# A helical minibinder against the Gene 19 protein of a Mycobacterium phage

A surface rich in carboxylates is costly to cover, because each buried acid needs a partner to replace the water it loses. This site on the Gene 19 protein of a Mycobacterium phage mixes such acids with small nonpolar patches and a short loop. The binder facing it has 74 residues and two helices. All structures and binding outcomes here are computed predictions, with no affinity measurements behind them.

Target sequence: MAYATADDVVTLWAKEPEPEVMALIERRLEQVERMIRRRIPDLDARVSSDIFRADLIDIEADAVLRLVRNPEGYLSETDGAYTYQLQADLSQGKLVILDEEWTTLGVNRLSRMSTLVPNIVMPT

Starting binder: SERIREIEKLLRLLKKFIERVKRRAEIVVKEVIRILENSGDLDAVRQVLDQAEKYFRKAERIMNENIRKIKKLL

In silico complex, binder last:
Amino acid sequence: MAYATADDVVTLWAKEPEPEVMALIERRLEQVERMIRRRIPDLDARVSSDIFRADLIDIEADAVLRLVRNPEGYLSETDGAYTYQLQADLSQGKLVILDEEWTTLGVNRLSRMSTLVPNIVMPT
Amino acid sequence: SERIREIEKLLRLLKKFIERVKRRAEIVVKEVIRILENSGDLDAVRQVLDQAEKYFRKAERIMNENIRKIKKLL
Repeated sequence: MAYATADDVVTLWAKEPEPEVMALIERRLEQVERMIRRRIPDLDARVSSDIFRADLIDIEADAVLRLVRNPEGYLSETDGAYTYQLQADLSQGKLVILDEEWTTLGVNRLSRMSTLVPNIVMPT
Repeated sequence: SERIREIEKLLRLLKKFIERVKRRAEIVVKEVIRILENSGDLDAVRQVLDQAEKYFRKAERIMNENIRKIKKLL
């Protein structure tokens, strides 16, 4: 059970997909949260912060939403080929959490420049 | 009609999005106040506001996309 729900994805996407697609979205959200928990073992303690929880939900939903983006352009929403392609992308696509998203969650894969005020040290 | 039903569906989704944006704004303000009262850490406040600015720019783009979708159904 992820903190983000399929409703969070649907709201950002502004589409109401078929129930089969909704179920795939929920499965991939659980996978995204497992990826996050591997790096943030105290995730449940951190969500006591409302702003952290809001960021977490947005990051989880965005990661799954990126799976449904198609660089080759979109078929009609009522086209059966579109629904079939959507199911394939959700089932097989690679989930990625971006470096800036990890930074927002307080995780930095590269070493931080300073630990005195870590939330302010920008790589720029 | 079918167009009107689709427009109503898109408006329902847009309303949900607006409530989400409103809730995020309330959370941002509360967090800034908390930081100021507990520590006065202006650098932490800046970080919260920088993230809020990124969020609201994205929210503006999403809102414009939703309005455009509705206009195409007219």

Each step is compared with the parent sequence, meaning the best design up to that point. Target residues are always labelled as such, and all others belong to the binder.

## The face of helix 1 and its neighbours

Step 1 puts tyrosine in place of Lys9, asparagine in place of Arg24, tyrosine in place of Asp43 and lysine in place of Tyr55. Lys9 rests against target Glu16, while Arg24 covers target Ala54 and forms salt bridges with target Asp55 and Asp58. Tyr55 grazes target Asp58, and Asp43 has no lasting contact. Predicted binding is greatly reduced, and the starting binder is kept. The variant has no reliable placement, possibly in part because neutral asparagine cannot replace the salt bridges.

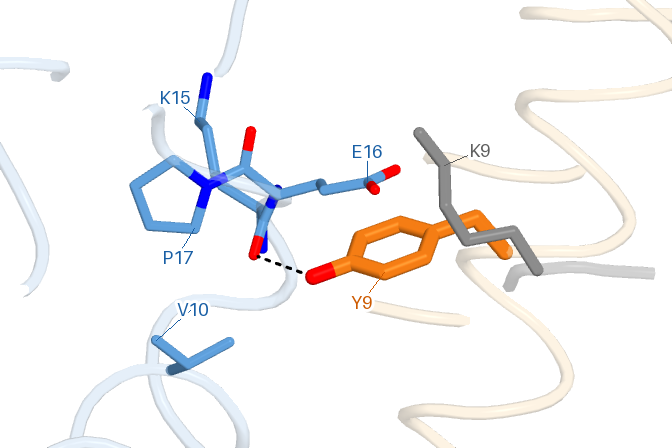
Tyrosine (orange) in place of binder Lys9 (gray), with target Val10, Lys15, Glu16 and Pro17 in blue. The close-ups each come from a single predicted structure, whose polar contacts are dashed; a bond that most other predictions lack is treated as absent in the text.

Step 2 introduces lysine in place of Ile27, tyrosine in place of both Lys30 and Gln51, and phenylalanine in place of Glu31. Ile27 lies on target Asp50 and Ile51, Lys30 pairs with the former, and Glu31 touches the latter. Gln51 brushes target Thr104. The variant is predicted to bind far worse and is dropped. Its position is uncertain, perhaps because so much of one patch changes at once.

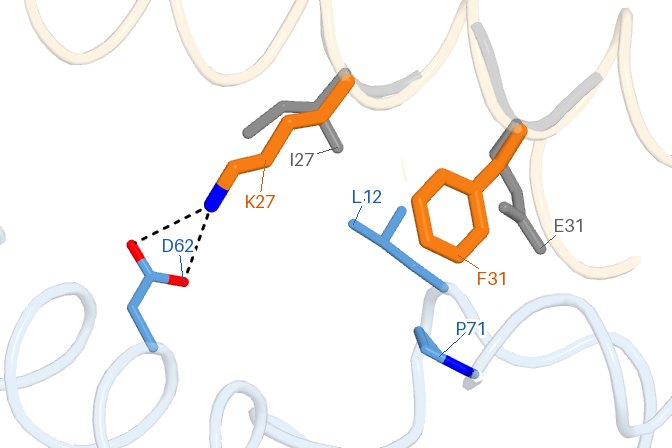
Lysine in place of binder Ile27 and phenylalanine in place of Glu31, parent superimposed, with target Leu12, Asp62 and Pro71.

Step 3 tests tyrosine in place of both Ile27 and Asn66, with isoleucine in place of Val29. Ile27 covers target Asp50 and Ile51, Asn66 just reaches target Ala14, and Val29 has no regular partner. Predicted binding is improved, and this becomes the parent sequence. Tyr27 extends to target Ala54, while Tyr66 lies against target Ala14 and hydrogen-bonds to the backbone of target Thr11. Both rings plausibly add buried surface, although their contributions are not separated.

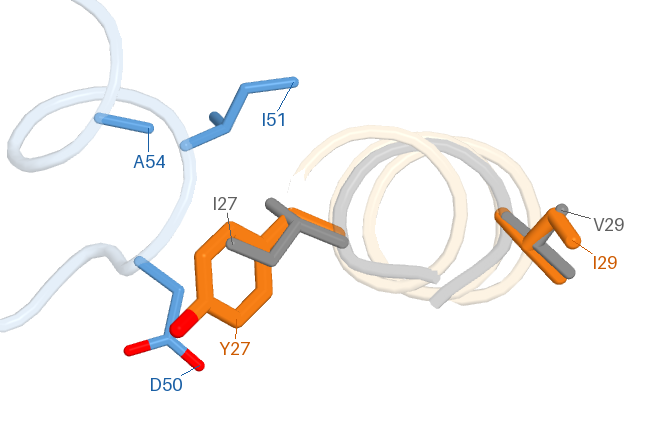
Tyrosine in place of binder Ile27 and isoleucine in place of Val29, with target Asp50, Ile51 and Ala54.

Step 4 has asparagine in place of Arg20, Tyr27 and Tyr55, with glutamate in place of Lys54. Arg20 bridges target Asp8 and Asp58 and also contacts target Thr11 and Leu12. Tyr27 covers the patch around target Ile51, while Lys54 and Tyr55 skim target Glu100 and Asp58, respectively. Predicted binding is sharply reduced, so the parent stands. Asn20 only grazes target Thr11, and Lys16 and Lys58 lose their salt bridges too. Lost charge pairing is a likely cause.

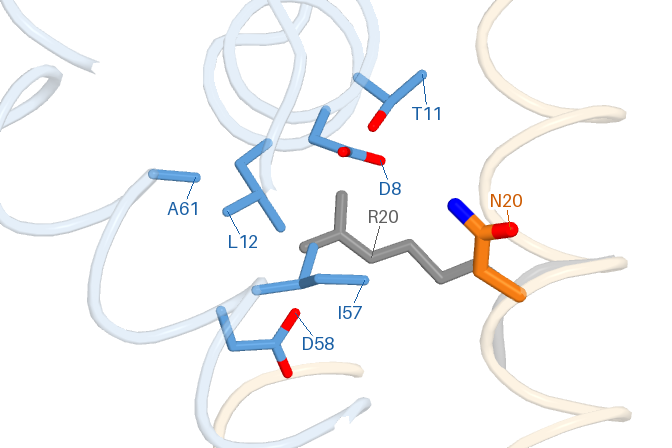
Asparagine in place of binder Arg20, with target Asp8, Thr11, Leu12 and Asp58.

## Helix 2 and the adjoining surface

Step 5 brings tryptophan in place of Glu31, histidine in place of Lys54 and valine in place of Tyr66. Glu31 touches target Ile51, Lys54 skims target Glu100, and Tyr66 engages target Thr11 and Ala14. This design is predicted to bind much worse and is set aside. No dependable complex emerges. Valine cannot supply the tyrosine's hydrogen bond, which may contribute.

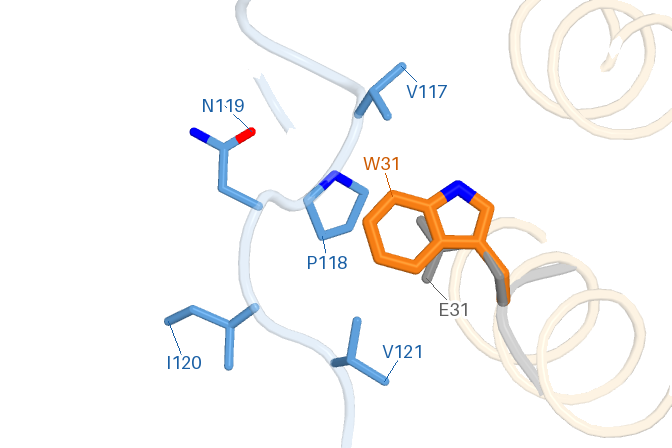
Tryptophan in place of binder Glu31, parent superimposed, with target Val117 through Val121.

Step 6 uses isoleucine in place of both Val28 and Val48, arginine in place of Lys58 and phenylalanine in place of Met63. The valines lightly touch target Ile51, Lys58 pairs with target Asp62, and Met63 has no consistent contact. Predicted binding is essentially unchanged, and the parent is retained. Arg58 preserves the salt bridge, suggesting that either cation serves.

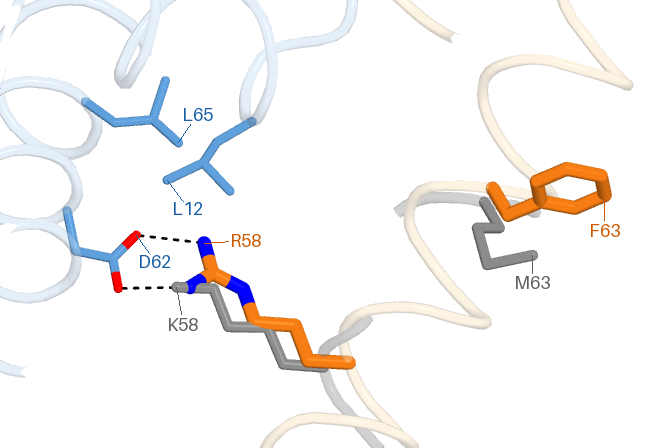
Arginine in place of binder Lys58 and phenylalanine in place of Met63, with target Leu12, Asp62 and Leu65.

Step 7 combines methionine in place of Leu10, tyrosine in place of Arg24 and threonine in place of Tyr55. Arg24 engages target Ala54, Asp55 and Asp58, whereas Leu10 and Tyr55 only brush target Ala14 and Asp58, respectively. Predicted binding is greatly reduced, and nothing is carried forward. With no trustworthy model of the complex, the contacts cannot show which mutation is responsible.

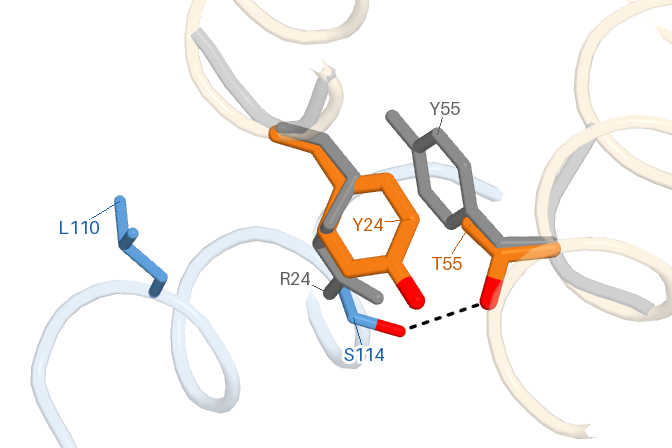
Tyrosine in place of binder Arg24 and threonine in place of Tyr55, parent superimposed, with target Leu110 and Ser114.

Step 8 has tyrosine in place of Val48, asparagine in place of Tyr55 and serine in place of Tyr66. Val48 grazes target Ile51, Tyr55 grazes target Asp58, and Tyr66 spans target Thr11 and Ala14. The variant is predicted to bind far worse and is discarded. Its placement is unresolved. Serine retains a hydroxyl but is probably too short to reach the same backbone.

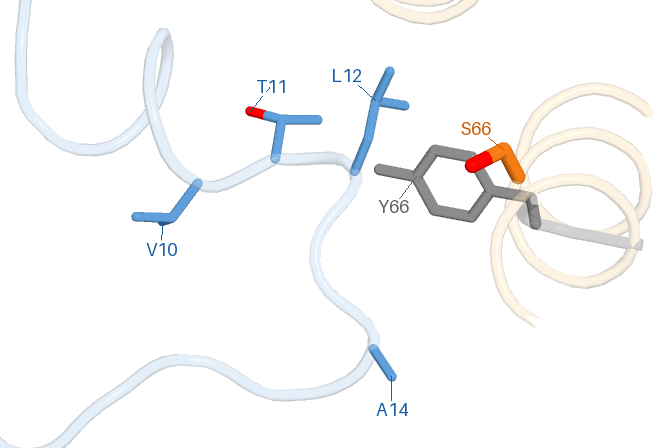
Serine in place of binder Tyr66, with target Val10, Thr11, Leu12 and Ala14.

Step 9 tries isoleucine in place of Val28, asparagine in place of Tyr55 and alanine in place of Ile62. The old contacts are light: Val28 with target Ile51, Tyr55 with target Asp58, and Ile62 with target Thr11 and Leu12. Predicted binding is about the same, and the parent stays. Ile28 settles against target Ile51, and Asn55 skims target Asp55 and Asp58. Since Asn55 is tolerated here, the loss in step 8 more likely involves position 48 or 66.

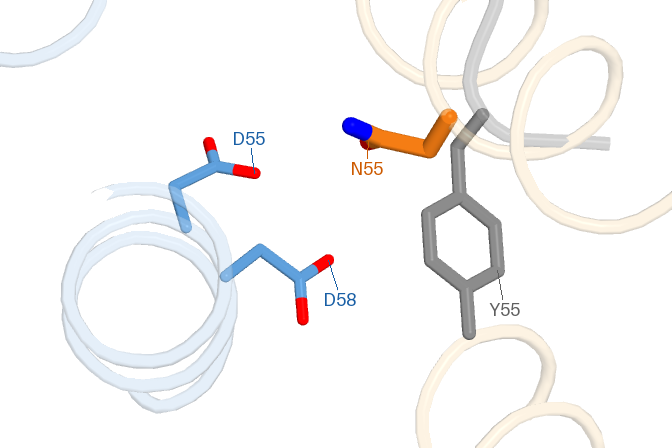
Asparagine in place of binder Tyr55, with target Asp55 and Asp58.

## The central acids and the nonpolar patch

Step 10 puts isoleucine in place of both Tyr27 and Tyr66, and lysine in place of Tyr55. Tyr27 covers target Asp50, Ile51 and Ala54, Tyr66 engages target Thr11 and Ala14, and Tyr55 brushes target Asp58. The design is predicted to bind worse and is not kept. Lys55 gains a salt bridge to target Asp58, but Ile27 misses target Ala54 and Ile66 lacks the backbone hydrogen bond. Nonpolar contact alone may be insufficient at position 66.

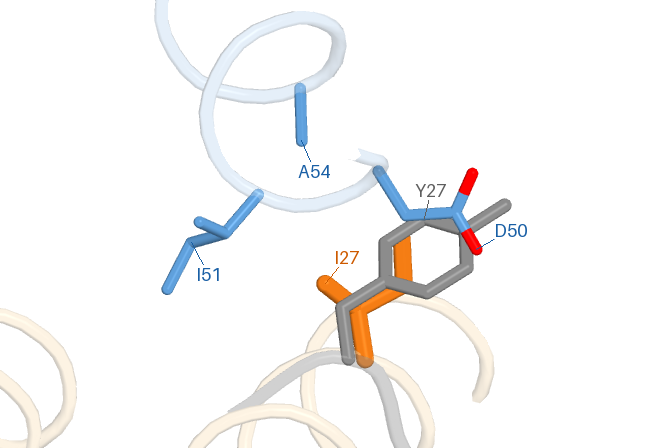
Isoleucine in place of binder Tyr27, with target Asp50, Ile51 and Ala54.

Step 11 introduces tyrosine in place of both Lys9 and Lys54, and serine in place of Arg20. The lysines just reach target Glu16 and Glu100, respectively, while Arg20 links target Asp8, Thr11, Leu12 and Asp58. Predicted binding is strongly reduced, leaving the parent in place. Tyr9 hydrogen-bonds to target Glu16, but Ser20 and Tyr54 find no stable partner. As in step 4, a short neutral residue seems unable to replace Arg20.

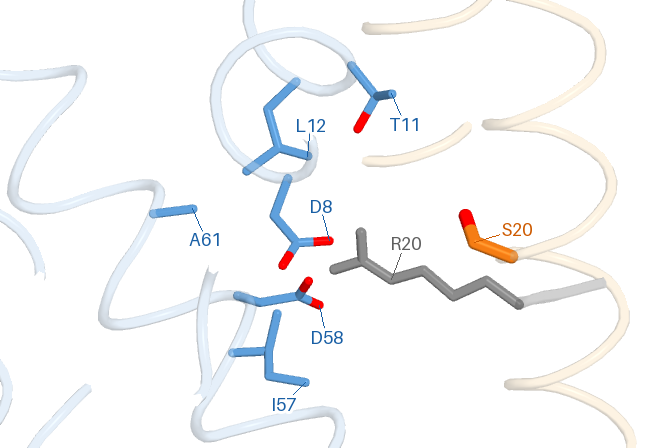
Serine in place of binder Arg20, with target Asp8, Thr11, Leu12 and Asp58.

Step 12 tests lysine in place of Glu26, isoleucine in place of Tyr27 and arginine in place of Gln51. Glu26 has no persistent contact, Tyr27 covers the patch around target Ile51, and Gln51 grazes target Thr104. The variant is predicted to bind better and becomes the parent sequence. Arg51 pairs with target Asp55 and rests on target Thr104, while Ile27 gives up target Ala54. The new salt bridge and more positive charge probably suit this acidic surface. Tolerance of Ile27 also points to position 55 or 66 for the loss in step 10.

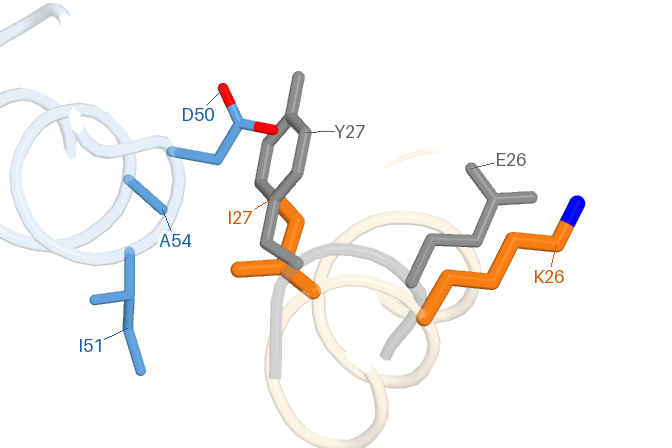
Isoleucine in place of binder Tyr27 and lysine in place of Glu26, with target Asp50, Ile51 and Ala54.

Step 13 uses tyrosine in place of both Arg12 and Phe17, and histidine in place of Arg24. Arg12 pairs with target Glu16, Phe17 lies on target Leu12, and Arg24 bridges target Asp55 and Asp58. Predicted binding is reduced, and the mutations are dropped. Tyr17 contacts target Thr11 and Leu12, but Tyr12 disengages and His24 merely skims target Ala54. The likely cost is losing salt bridges with little packing in return.

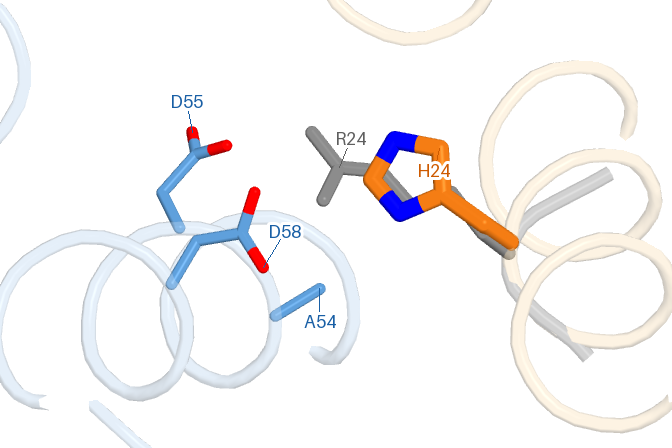
Histidine in place of binder Arg24, with target Ala54, Asp55 and Asp58.

Step 14 brings leucine in place of both Phe17 and Ile27, and glutamate in place of Asp43. Phe17 touches target Leu12, Ile27 touches target Asp50 and Ile51, and Asp43 has no regular partner. Predicted binding is effectively unchanged, so the parent remains. Leu17 shifts to target Thr11, and Leu27 retains target Asp50. Both positions appear to accept different hydrophobic shapes.

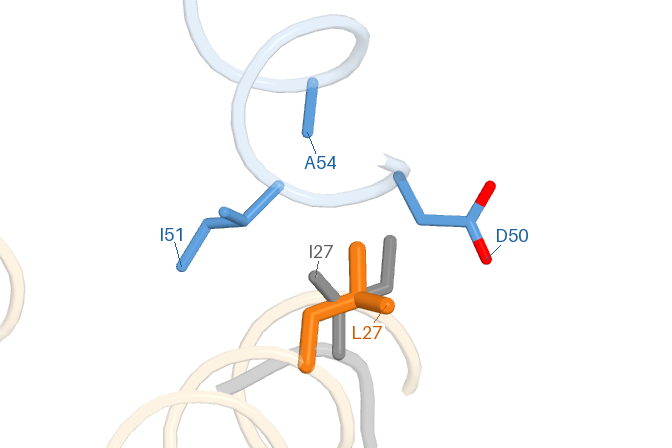
Leucine in place of binder Ile27, with target Asp50, Ile51 and Ala54.

Step 15 puts tyrosine in place of Arg24, Ile27 and Met63, and glutamate in place of Lys26. Arg24 engages target Ala54, Asp55 and Asp58, Ile27 covers target Asp50 and Ile51, and the others lack lasting contacts. Predicted binding is slightly improved, making this the parent sequence. Tyr24 lies across target Ile51, Ala54 and Asp55 and hydrogen-bonds to that aspartate. Tyr27 regains target Ala54, and Lys58 picks up target Asp58. Together these may offset the lost arginine. Tyr24 also appears in step 7, so its effect may depend on its surroundings, which here include Tyr55 and Arg51.

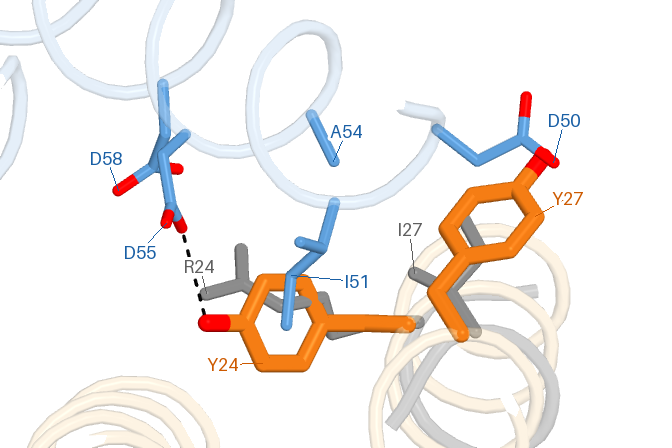
Tyrosine in place of binder Arg24 and Ile27, with target Asp50, Ile51, Ala54, Asp55 and Asp58.

## Contacts along both helices

Step 16 combines tyrosine in place of Leu13, asparagine in place of Arg20 and histidine in place of Arg51. Leu13 rests on target Val10, Arg20 bridges target Asp8 and Asp58, and Arg51 lies against target Thr104. The design is predicted to bind far worse and is not adopted. It cannot be placed reliably, but the result agrees with the other steps that remove Arg20.

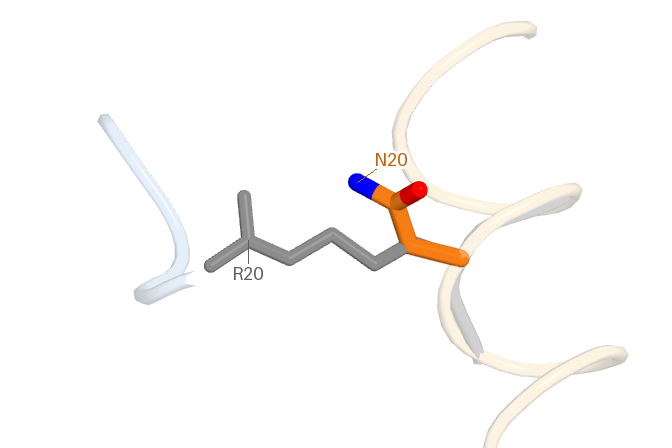
Asparagine in place of binder Arg20, with the parent superimposed on the variant.

Step 17 tries glutamine in place of Lys16, glutamate in place of Tyr24, isoleucine in place of Glu31 and aspartate in place of Lys54. Lys16 brushes target Asp7 and Thr11, and Lys54 brushes target Glu100. Tyr24 covers target Ile51, Ala54 and Asp55, and Glu31 also touches target Ile51. Predicted binding is greatly reduced, and the parent is kept. No clear binding mode results, and repulsion between the added carboxylates and the target's acids is a plausible reason.

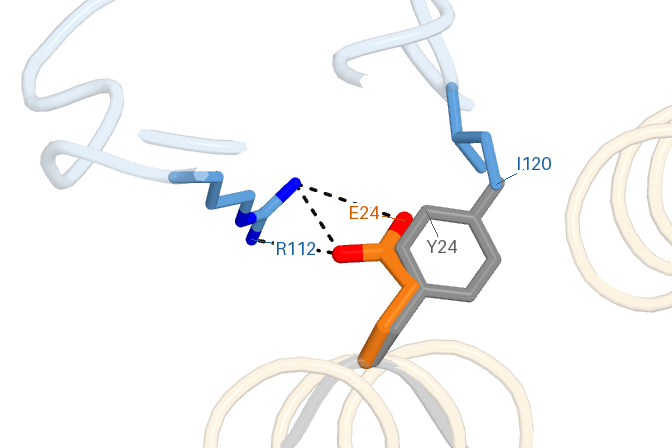
Glutamate in place of binder Tyr24, parent superimposed, with target Arg112 and Ile120.

## The interface as a whole

The best design comes from step 15. Its interface is confidently modelled, and it is predicted to bind far better than the starting binder, from which it differs by Tyr24, Tyr27, Ile29, Arg51, Tyr63 and Tyr66.

Final binder: SERIREIEKLLRLLKKFIERVKRYAEYVIKEVIRILENSGDLDAVRQVLDRAEKYFRKAERIYNEYIRKIKKLL

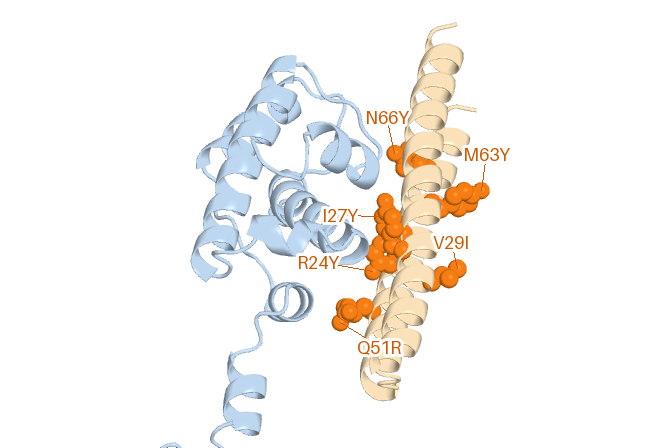
The final complex, with the target in pale blue, the binder in pale orange and side chains that differ from the start as orange spheres.

The predictions favor long, positively charged side chains opposite the target's acids. Arg20, which joins target Asp8 and Asp58, has the most consistent support, although no step changes it alone. Lysine or arginine at position 58 pairs with target Asp62, and Lys30 with target Asp50. Arg51 accompanies a predicted gain, though in the final model it retains only its packing against target Thr104.

Around these charges, the predictions favor side chains that combine packing with hydrogen bonding. Tyr66 reaches the backbone of target Thr11, beside Lys69 on the backbone of target Trp13 and Ala14. Position 24 suits arginine or, in the final context, tyrosine directed at target Asp55. Positions 17 and 27 accept aromatic or aliphatic residues, while Leu13 and Ile62 cover target Val10 and Leu12, respectively.

The changes to avoid, as far as combined mutations can show, are short neutral residues at position 20, smaller replacements for Tyr66, asparagine, histidine or glutamate at position 24, and added negative charge facing the target's carboxylates.